The starting design is an antibody Fv modeled against an acyl carrier protein from Alphaproteobacteria. Its heavy-chain loops lie across the target's helices, while its light chain meets an adjoining loop. All structures and binding outcomes here are predictions from modeled complexes, not measurements.

Target sequence: MAIADVNDILFKLSGIAAEHFGVAGLQLRESTTAADVPGWDSIAHIQLMLRVEEEFGIRFKTVEIGGVQNVGELARRVMDHLRQ

Starting design: VH: QVQLVQSGAEVKKPGSSVKVSCKASGGTSTILMMSWVRQAPGQGLEWMGWIRAFVGNTNYAQKFQGRVIITADESSNTAYMELNSLKSEDTAVYYCAKPPFSSYDYGNLGLTGARHIWGQGTMVTVSS VL: DIVLTQTPLSLPVSLGDQASISCRSSQSLVDDDGNTYLHWYLQKPGQSPKLLIYKVSNRISGVPDRFSGSGSGTDFTLKISRVEAEDLGVYFCSQTIQPPILTFGAGTKLELK

Modelled complex:
């Protein structure tokens, strides 16, 4: 069973985010923030987190949803949940 | 919007195996998490296990451990459930499903119902 | 393993009656995030189950307000204030406290007298 690394998760998050925000070819980096992506306001953020939970089959804690500073942080939280 | 479409009904002999497919369409493009549930005629719902297609990890209900294999093909958005060493009591409708795991209150967003769906079911009849 | 026990297993009603269905969990369904992961499904004859209520009391979009869920910890109730013909079928409680694990109650058949 393969353990996902940050780059694998970034690739999958990019696909999810591209579909969610309607931005074709969107490639997220660890440093990417909501300000870098058109349409990533607070409502869209919550919707994105729900998509991530459902797609990866994980459940974030409430503080994790609102506390993400950049995509690298999000990817590491996803990775931590997948290892449980 | 998202639909789960399962393979057709099957009739099997005891001791054989069945493999049911579940294709997700109209939604995600990259990742497939899937749960499998069965229902014998006139009986309740029985969880069998799940897969996270991205990493390939699985978890099986203890009753089915050793007989069930759940797999997925990310490129086709298709999950599979294989049940081996079939017995007459395995006669059931088999469902794939995406149950509600999320911590968030979906009702506030107005779109949550479409994302917690079940396949149409696959009848598997095991008879000698 | 978490066991969900539904009562009654069969609930005969007349249209317009109130209906009440109980679900008890062998363990608390409250998670560290403060949410309670108990859900209700309706399965009509010949159909797959459909989610009605998630996290105790939250109705899925399109579910009429005559459906209400309540409860805490280990004891939960689904109520239908005025049963209509479209409400007939089998109701299941379900839990997701430890994703990805999923269990169900045995079901309650809501049927006409």
């Amino acid at each position: 069973m393969a353990i996902a690394d940050v780059n694998d998760i970034l690739f999958k998050l990019s696909g999810i985010a591209a579909e969610h925000f309607g931005v074709a070819g969107l490639q997220l980096r660890e440093s990417t923030t909501a300000a870098d992506v058109p349409g990533w306001d607070s409502i869209a953020h919550i919707q994105l987190m729900l998509r991530v939970e459902e797609e990866f089959g994980i459940r974030f804690k409430t503080v994790e949803i609102g506390g993400v500073q950049n995509v690298g942080e999000l990817a590491r939280r996803v990775m931590d949940h997948l290892r449980q | 919007q998202v639909q789960l479409v399962q393979s057709g009904a099957e009739v099997k002999k005891p001791g054989s195996s069945v493999k049911v497919s579940c294709k997700a369409s109209g939604g995600t493009s990259t990742i497939l998490m899937m749960s499998w549930v069965r229902q014998a005629p006139g009986q309740g719902l029985e969880w069998m296990g799940w897969i996270r297609a991205f990493v390939g990890n699985t978890n099986y209900a203890q009753k089915f451990q050793g007989r069930v294999i759940i797999t997925a093909d990310e490129s086709s958005n298709t999950a599979y459930m294989e049940l081996n060493s079939l017995k007459s009591e395995d006669t059931a409708v088999y469902y794939c499903a995406k149950p509600p795991f999320s911590s968030y209150d979906y009702g506030n967003l107005g779109l949550t119902g479409a994302r917690h769906i079940w396949g149409q079911g696959t009848m598997v009849t095991v008879s000698s | 393993d978490i066991v969900l026990t539904q009562t009654p297993l069969s609930l005969p009603v007349s249209l317009g009656d109130q209906a009440s269905i109980s679900c008890r969990s062998s363990q608390s369904l409250v998670d560290d995030d403060g949410n309670t992961y108990l859900h209700w499904y309706l399965q009509k004859p010949g159909q797959s189950p459909k989610l009605l209520i998630y996290k105790v009391s939250n109705r899925i979009s399109g579910v009429p307000d005559r459906f209400s869920g309540s409860g805490s910890g280990t004891d939960f109730t689904l109520k239908i204030s005025r049963v209509e013909a479209e409400d007939l079928g089998v109701y299941f409680c379900s839990q997701t406290i430890q994703p990805p694990i999923l269990t169900f109650g045995a079901g309650t058949k809501l049927e006409l007298k």

Numbering runs sequentially along each chain. Heavy-chain Phe54 nestles among target Ile9, Phe56 and Leu82, CDR-H3 hydrogen-bonds to target Glu53 and Glu54, and light-chain Asp31 pairs with target Arg59. Each mutant is built on, and compared with, the best design so far: the parent.

What happens on changing heavy-chain Arg52 to Phe and Phe101 to Ser? Predicted binding is much weaker. In the parent, Arg52 hydrogen-bonds to the backbone of target Phe56 and Gly57, which a phenyl ring cannot do, and Phe101's backbone bonds to target Arg59. The mutant has no reliable pose, and neither change can be singled out.

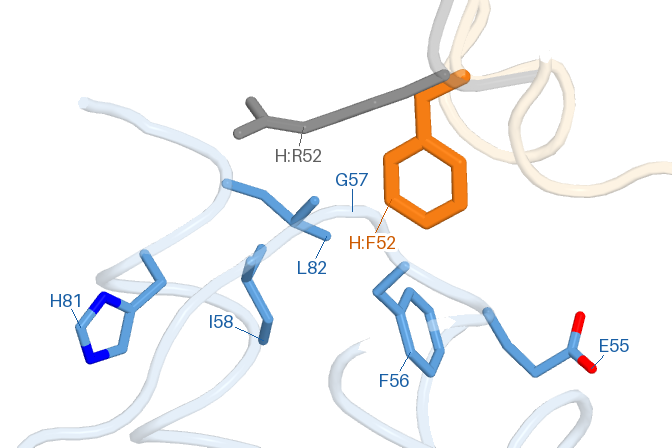
Heavy-chain Arg52 to Phe, overlaid on the parent's pose, with the old side chain gray, the new one orange and target residues, including Phe56, Gly57 and Leu82, blue. These views use one predicted model apiece and draw its polar contacts as dashes; the text goes by what most predictions agree on, which may be fewer bonds.

What about heavy-chain Met33 to Leu, Phe54 to Arg, Ser102 to Trp and Ser103 to Gln? Predicted affinity decreases. The mutant cannot be placed with confidence, but putting charge into Phe54's largely nonpolar site and replacing the serines that bond to target Glu53 are both plausible costs.

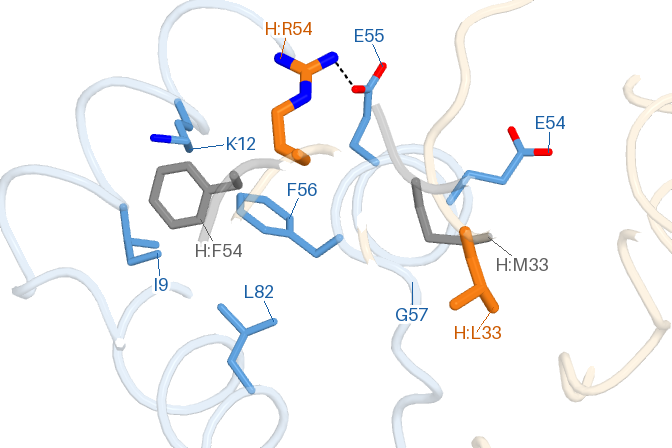
Heavy-chain Phe54 to Arg and Met33 to Leu, near target Ile9, Lys12, Phe56 and Gly57.

Do heavy-chain Thr30 to Asn and Val55 to Ile matter? Predicted binding is essentially unchanged, and the parent stays. Asn30 only grazes target Glu55. The larger Ile55 rests against target Leu82, which valine merely brushed, without evident benefit.

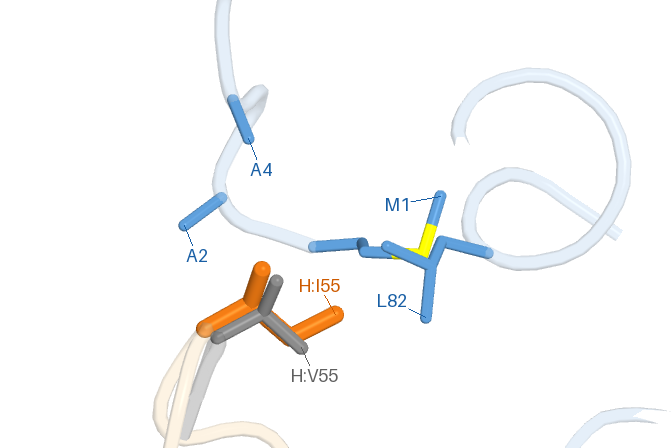
Heavy-chain Val55 to Ile, near target Ala4 and Leu82.

How do heavy-chain Gly27 to Arg, Ser29 to Tyr, Thr30 to Gly and Val55 to Leu fare? Predicted binding is stronger, and this mutant becomes the parent. In CDR-H1, two small, mostly idle residues give way to ones with reach: Arg27 forms salt bridges with target Glu54 and Glu55, and Tyr29 lies against target Gly15 and Ile16. In CDR-H2, Leu55 meets target Ala4 and Leu82 more fully. Added packing and complementary charge may both contribute.

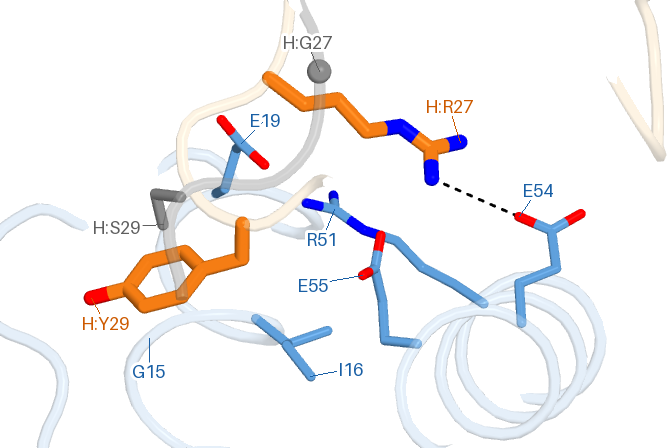
Heavy-chain Ser29 to Tyr and Gly27 to Arg, near target Gly15, Ile16, Glu54 and Glu55.

What follows from heavy-chain Leu32 to Ile, Met33 to Val, Ser103 to His and Leu109 to Ile? The set is predicted to destabilize the complex. His103 gains a hydrogen bond to target Glu53 but gives up serine's bonds to target Phe60 and Thr62. Val33 loses a backbone bond to target Glu55 and contact with target Gly57. Extra packing by Ile32 apparently cannot compensate.

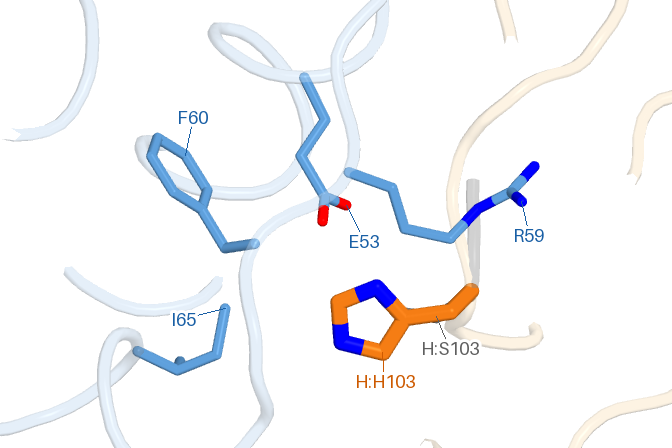
Heavy-chain Ser103 to His, near target Glu53, Arg59 and Ile65, with the parent overlaid on the new pose.

And heavy-chain Arg27 to Thr and Tyr104 to Arg, with light-chain Asn35 to Ser and Pro100 to Glu? Predicted affinity decreases. Neutral Thr27 forfeits the salt bridges to target Glu54 and Glu55. Arg104 pairs with target Glu53, but drops tyrosine's contact with target Ile46 and approaches the positive target Arg59, possibly a poor trade.

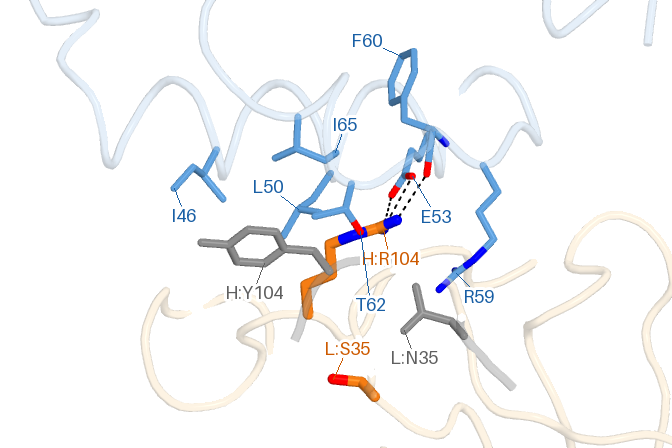
Heavy-chain Tyr104 to Arg and light-chain Asn35 to Ser, near target Glu53, Arg59 and Thr62.

What do heavy-chain Pro100 to Ala and Gly113 to Arg do? They are predicted to stabilize the complex, and both carry forward. Neither CDR-H3 position had a lasting contact before. Now Arg113 lies along target Leu50, forms a salt bridge with target Glu53 and bonds to the backbone of target Phe60, despite the nearby charge of target Arg59. The pose also shifts, bringing CDR-H2 against target Met79 and Arg83, so the gain may be spread across the interface.

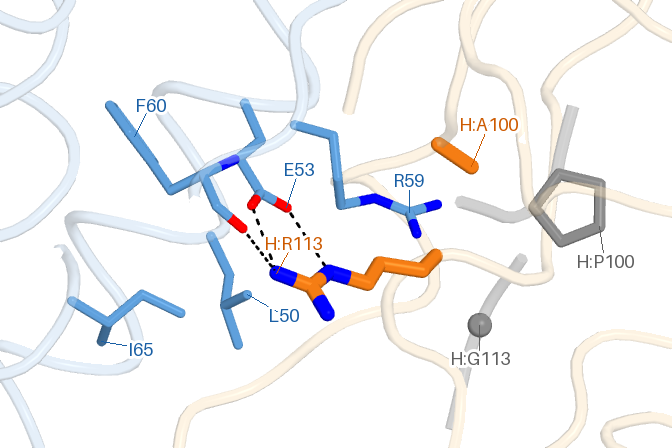
Heavy-chain Gly113 to Arg and Pro100 to Ala, near target Leu50, Glu53 and Arg59, with the parent overlaid on the new pose.

How about heavy-chain Tyr29 to Lys and Leu55 to Met? Predicted affinity falls sharply. Tyr29 covers target Gly15 and Ile16 and hydrogen-bonds to target Glu19 and Glu55, whereas lysine retains only contact with Glu19. Met55 slips away from target Arg83. Positive charge seems a poor substitute for the ring, though either change could be responsible.

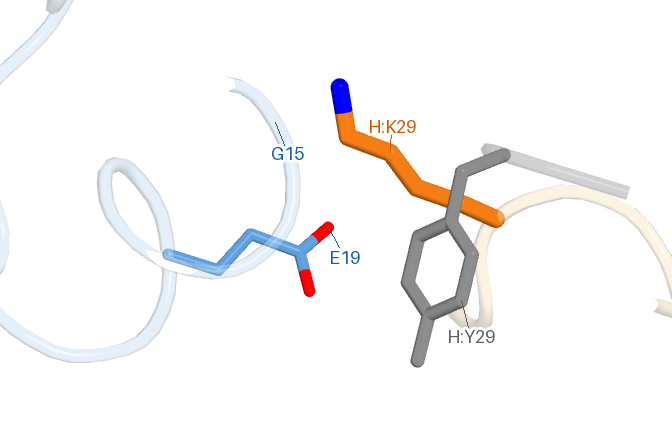
Heavy-chain Tyr29 to Lys, near target Gly15 and Glu19, with the parent overlaid on the new pose.

What comes of heavy-chain Arg27 to Gly and Phe54 to Ile, plus light-chain Asp32 to Ser and Thr96 to Ser? Predicted affinity holds about level, and the parent is kept. Ile54 preserves nonpolar contact with target Ile9, Phe56 and Leu82. Arg27's salt bridges vanish, as do light-chain hydrogen bonds to target Thr62 and Arg59. Heavy-chain Tyr29 gains contacts, but that does not fully explain the tolerance.

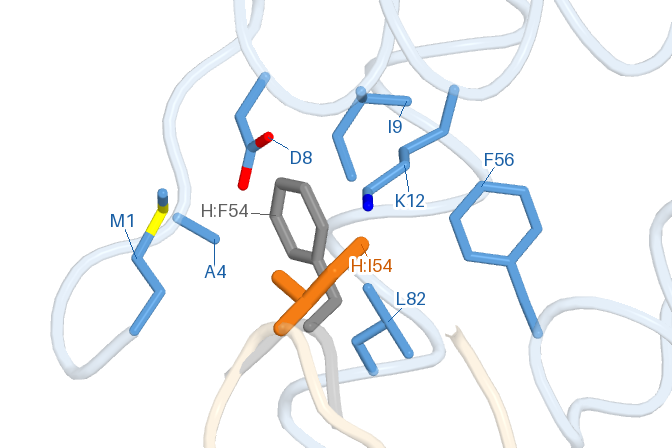
Heavy-chain Phe54 to Ile, near target Ile9, Phe56 and Leu82.

Where do heavy-chain Arg113 to Tyr and light-chain Pro99 to Ala lead? To much weaker predicted binding. Tyr113 engages target Ile58 and has no charge to replace the salt bridge with target Glu53. Ala99 scarcely reaches target Arg59, where proline sat. Both losses may loosen this side of the interface.

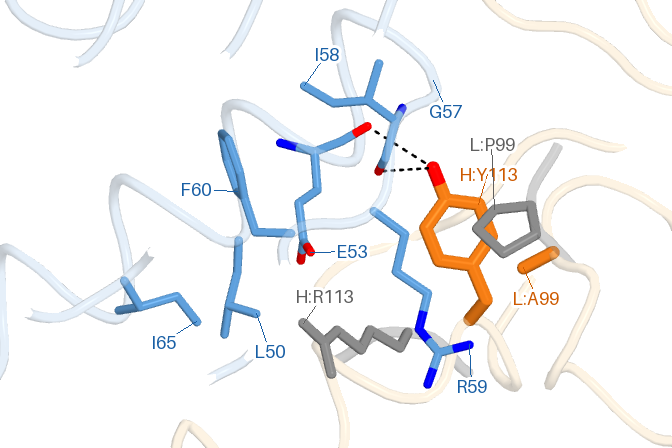
Heavy-chain Arg113 to Tyr and light-chain Pro99 to Ala, near target Glu53, Ile58 and Arg59.

What is the effect of heavy-chain Pro99 to His and Phe101 to Val? Predicted binding is weaker. Local contacts offer little explanation, since those with target Arg51 and Glu54 persist. Farther away, CDR-H2 loses contacts with target Met79 and Arg83, suggesting that altering CDR-H3 reseats the binder.

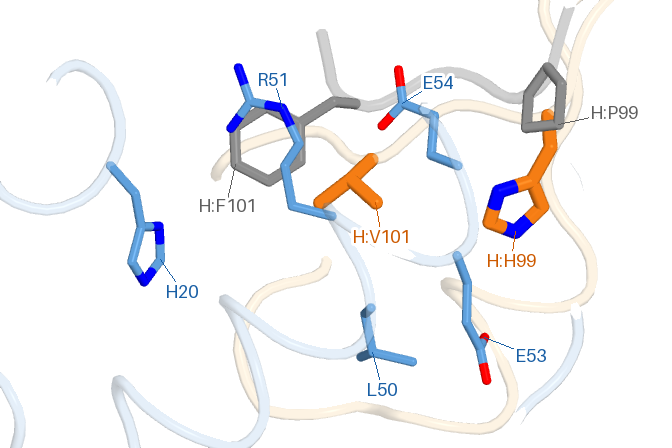
Heavy-chain Phe101 to Val and Pro99 to His, near target Arg51 and Glu54.

What if heavy-chain Phe54 to Asp and Arg113 to Tyr join light-chain Asp31 to Asn and Thr96 to Ser? Predicted affinity decreases steeply, and no dependable pose emerges. Judging from the parent, Asp54 would bury a charge beside the similarly charged target Asp8, while salt bridges to target Glu53 and Arg59 would disappear.

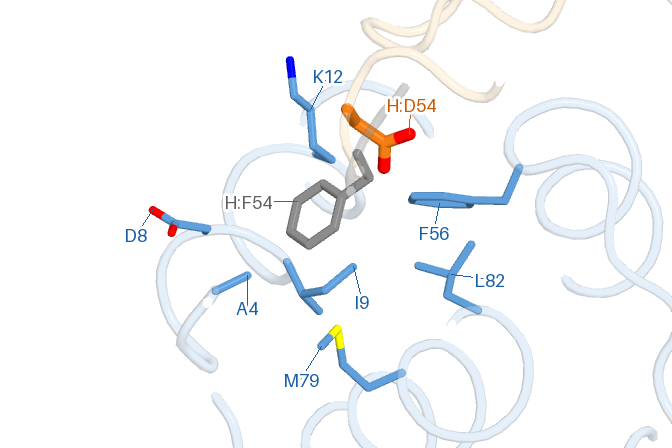
Heavy-chain Phe54 to Asp, overlaid on the parent's pose near target Asp8, Ile9 and Leu82.

How does the complex respond to heavy-chain Phe101 to Ser and Thr112 to Ser? Predicted affinity increases, making this the new parent. Ser101 trades contact with target Arg51 and a backbone bond to target Glu54 for a hydrogen bond to target Glu55, while Ser112 stays against target Leu50. A small hydroxyl may suit this charged surface. Ser101 also appeared in the first mutant, which casts suspicion on heavy-chain Arg52 to Phe there, although the parents differ.

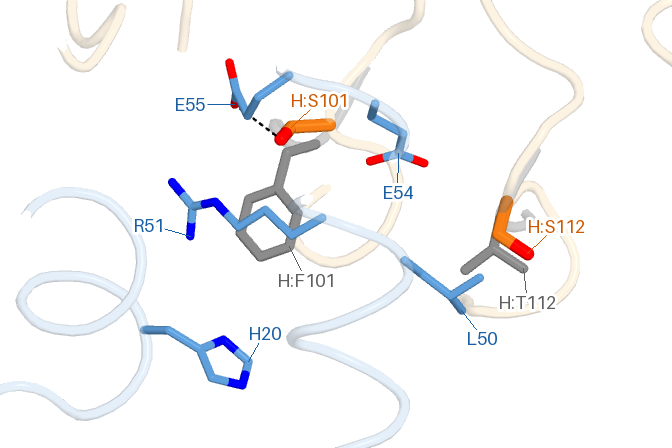
Heavy-chain Phe101 to Ser and Thr112 to Ser, near target Leu50, Arg51 and Glu55.

What about light-chain Asp32 to Val and Pro99 to Asp? The pair is predicted to destabilize the complex severely. Valine's side chain cannot reproduce Asp32's hydrogen bonds to target Thr62. Asp99 loses proline's contact with target Arg59 and forms no salt bridge in return, despite its opposite charge.

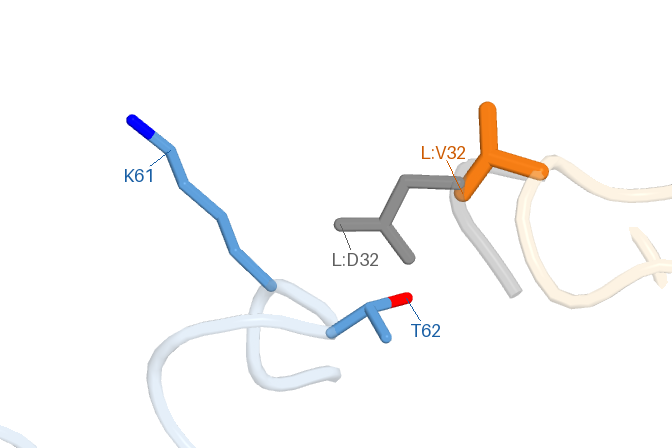
Light-chain Asp32 to Val, near target Lys61 and Thr62.

How do heavy-chain Tyr29 to Glu and Arg52 to Asp play out? Predicted binding is far weaker, with the pose left uncertain. Glu29 would face target Glu19 and Glu55, inviting repulsion. Asp52 could not donate the hydrogen bonds that arginine makes to the backbone of target Gly57, His81 and Leu82.

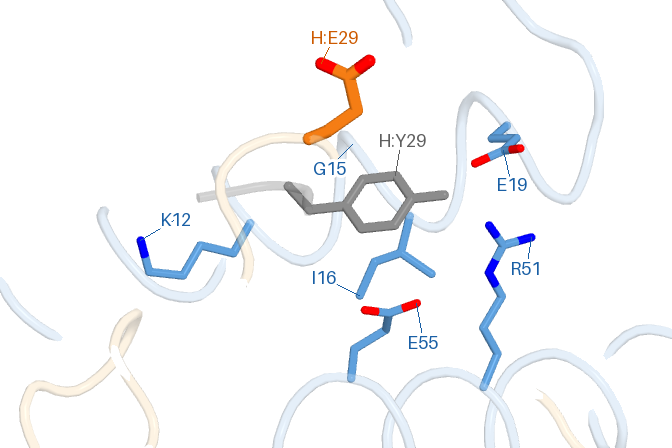
Heavy-chain Tyr29 to Glu, overlaid on the parent's pose near target Ile16, Glu19 and Glu55.

And neutral changes at those positions, heavy-chain Tyr29 to Ser and Arg52 to Leu? Predicted affinity decreases, though less drastically. Ser29 bonds to target Glu55 but leaves target Gly15 and Ile16, and Leu52 touches target Phe56 without making backbone bonds. This suggests that the previous mutant suffered from lost contacts as well as added charge.

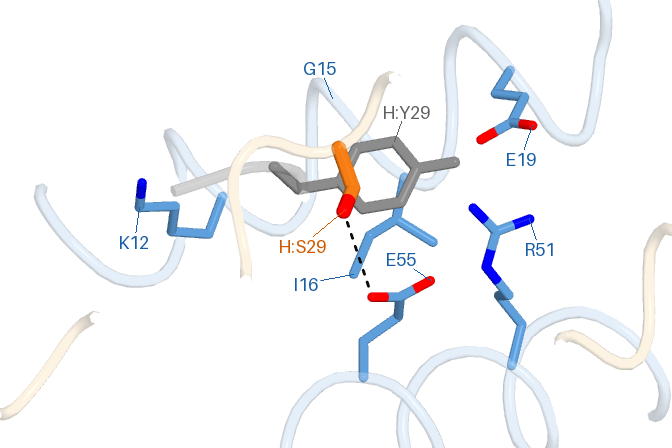
Heavy-chain Tyr29 to Ser, near target Gly15, Ile16 and Glu55.

What happens with heavy-chain Ile31 to Leu and light-chain Tyr37 to Lys? Predicted binding weakens greatly. Leu31 keeps the same neighbors, target Lys12, Glu55 and Phe56, but Lys37 brings positive charge close to target Arg59, which tyrosine only skimmed. Repulsion is a likely contributor, alongside heavy-chain contacts lost elsewhere.

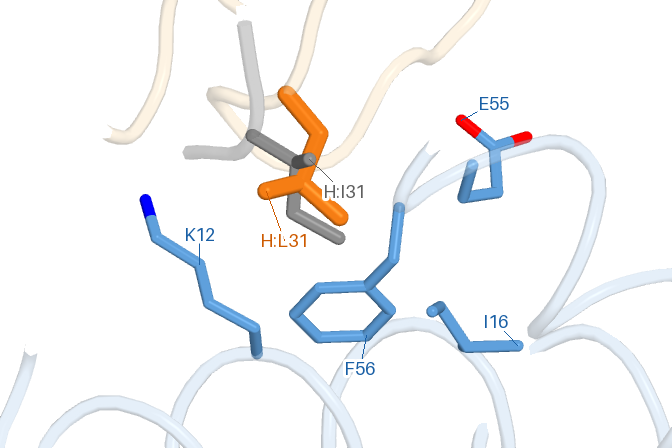
Heavy-chain Ile31 to Leu, near target Lys12, Glu55 and Phe56.

What results from heavy-chain Phe54 to Arg, Asn57 to Ile and Arg113 to Asp, with light-chain Asp32 to Leu? Predicted affinity drops substantially, and the mutant has no trustworthy placement. In the parent's pose, Arg54 would neighbor target Lys12 and Asp113 would face target Glu53, both like-charge pairings. Ile57 and Leu32 would surrender hydrogen bonds to target Leu82 and Thr62, respectively.

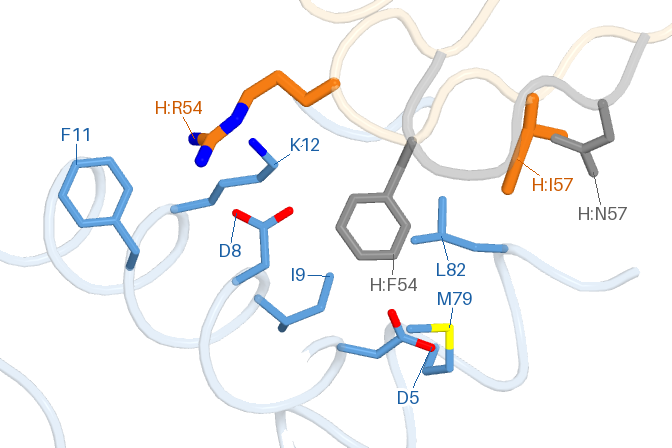
Heavy-chain Phe54 to Arg and Asn57 to Ile, overlaid on the parent's pose near target Lys12, Met79 and Leu82.

The best design overall carries heavy-chain Gly27 to Arg, Ser29 to Tyr, Thr30 to Gly, Val55 to Leu, Pro100 to Ala, Phe101 to Ser, Thr112 to Ser and Gly113 to Arg. Its predicted binding is far stronger than the starting design's, and its interface is modeled with confidence.

Final design: VH: QVQLVQSGAEVKKPGSSVKVSCKASGRTYGILMMSWVRQAPGQGLEWMGWIRAFLGNTNYAQKFQGRVIITADESSNTAYMELNSLKSEDTAVYYCAKPASSSYDYGNLGLSRARHIWGQGTMVTVSS VL: DIVLTQTPLSLPVSLGDQASISCRSSQSLVDDDGNTYLHWYLQKPGQSPKLLIYKVSNRISGVPDRFSGSGSGTDFTLKISRVEAEDLGVYFCSQTIQPPILTFGAGTKLELK

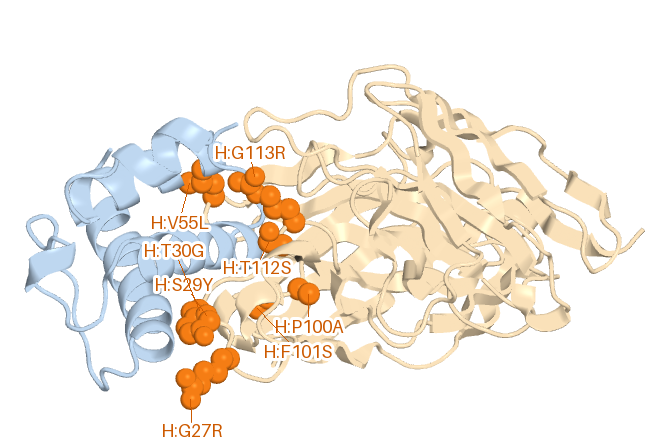
The final complex, with the target pale blue, the binder pale orange and side chains that differ from the start as orange spheres.

On the heavy chain, the predictions favor a tyrosine at position 29 that covers target Gly15 and Ile16 while hydrogen-bonding nearby, and an arginine at 52 that bonds to the target's backbone. They favor nonpolar residues at 54 and 55 around target Leu82, a small hydroxyl at 101 beside target Glu55, and an arginine at 113 reaching target Glu53. Heavy-chain Arg27 suits its acidic surroundings but appears dispensable. On the light chain, they favor Asp31 and Pro99 against target Arg59, and a polar residue at 32 near target Thr62.

Because the changes came in groups, these preferences are inferences. The predictions argue against charge at heavy-chain 54, acids at heavy-chain 29, 52 or 113, and a light-chain lysine beside target Arg59.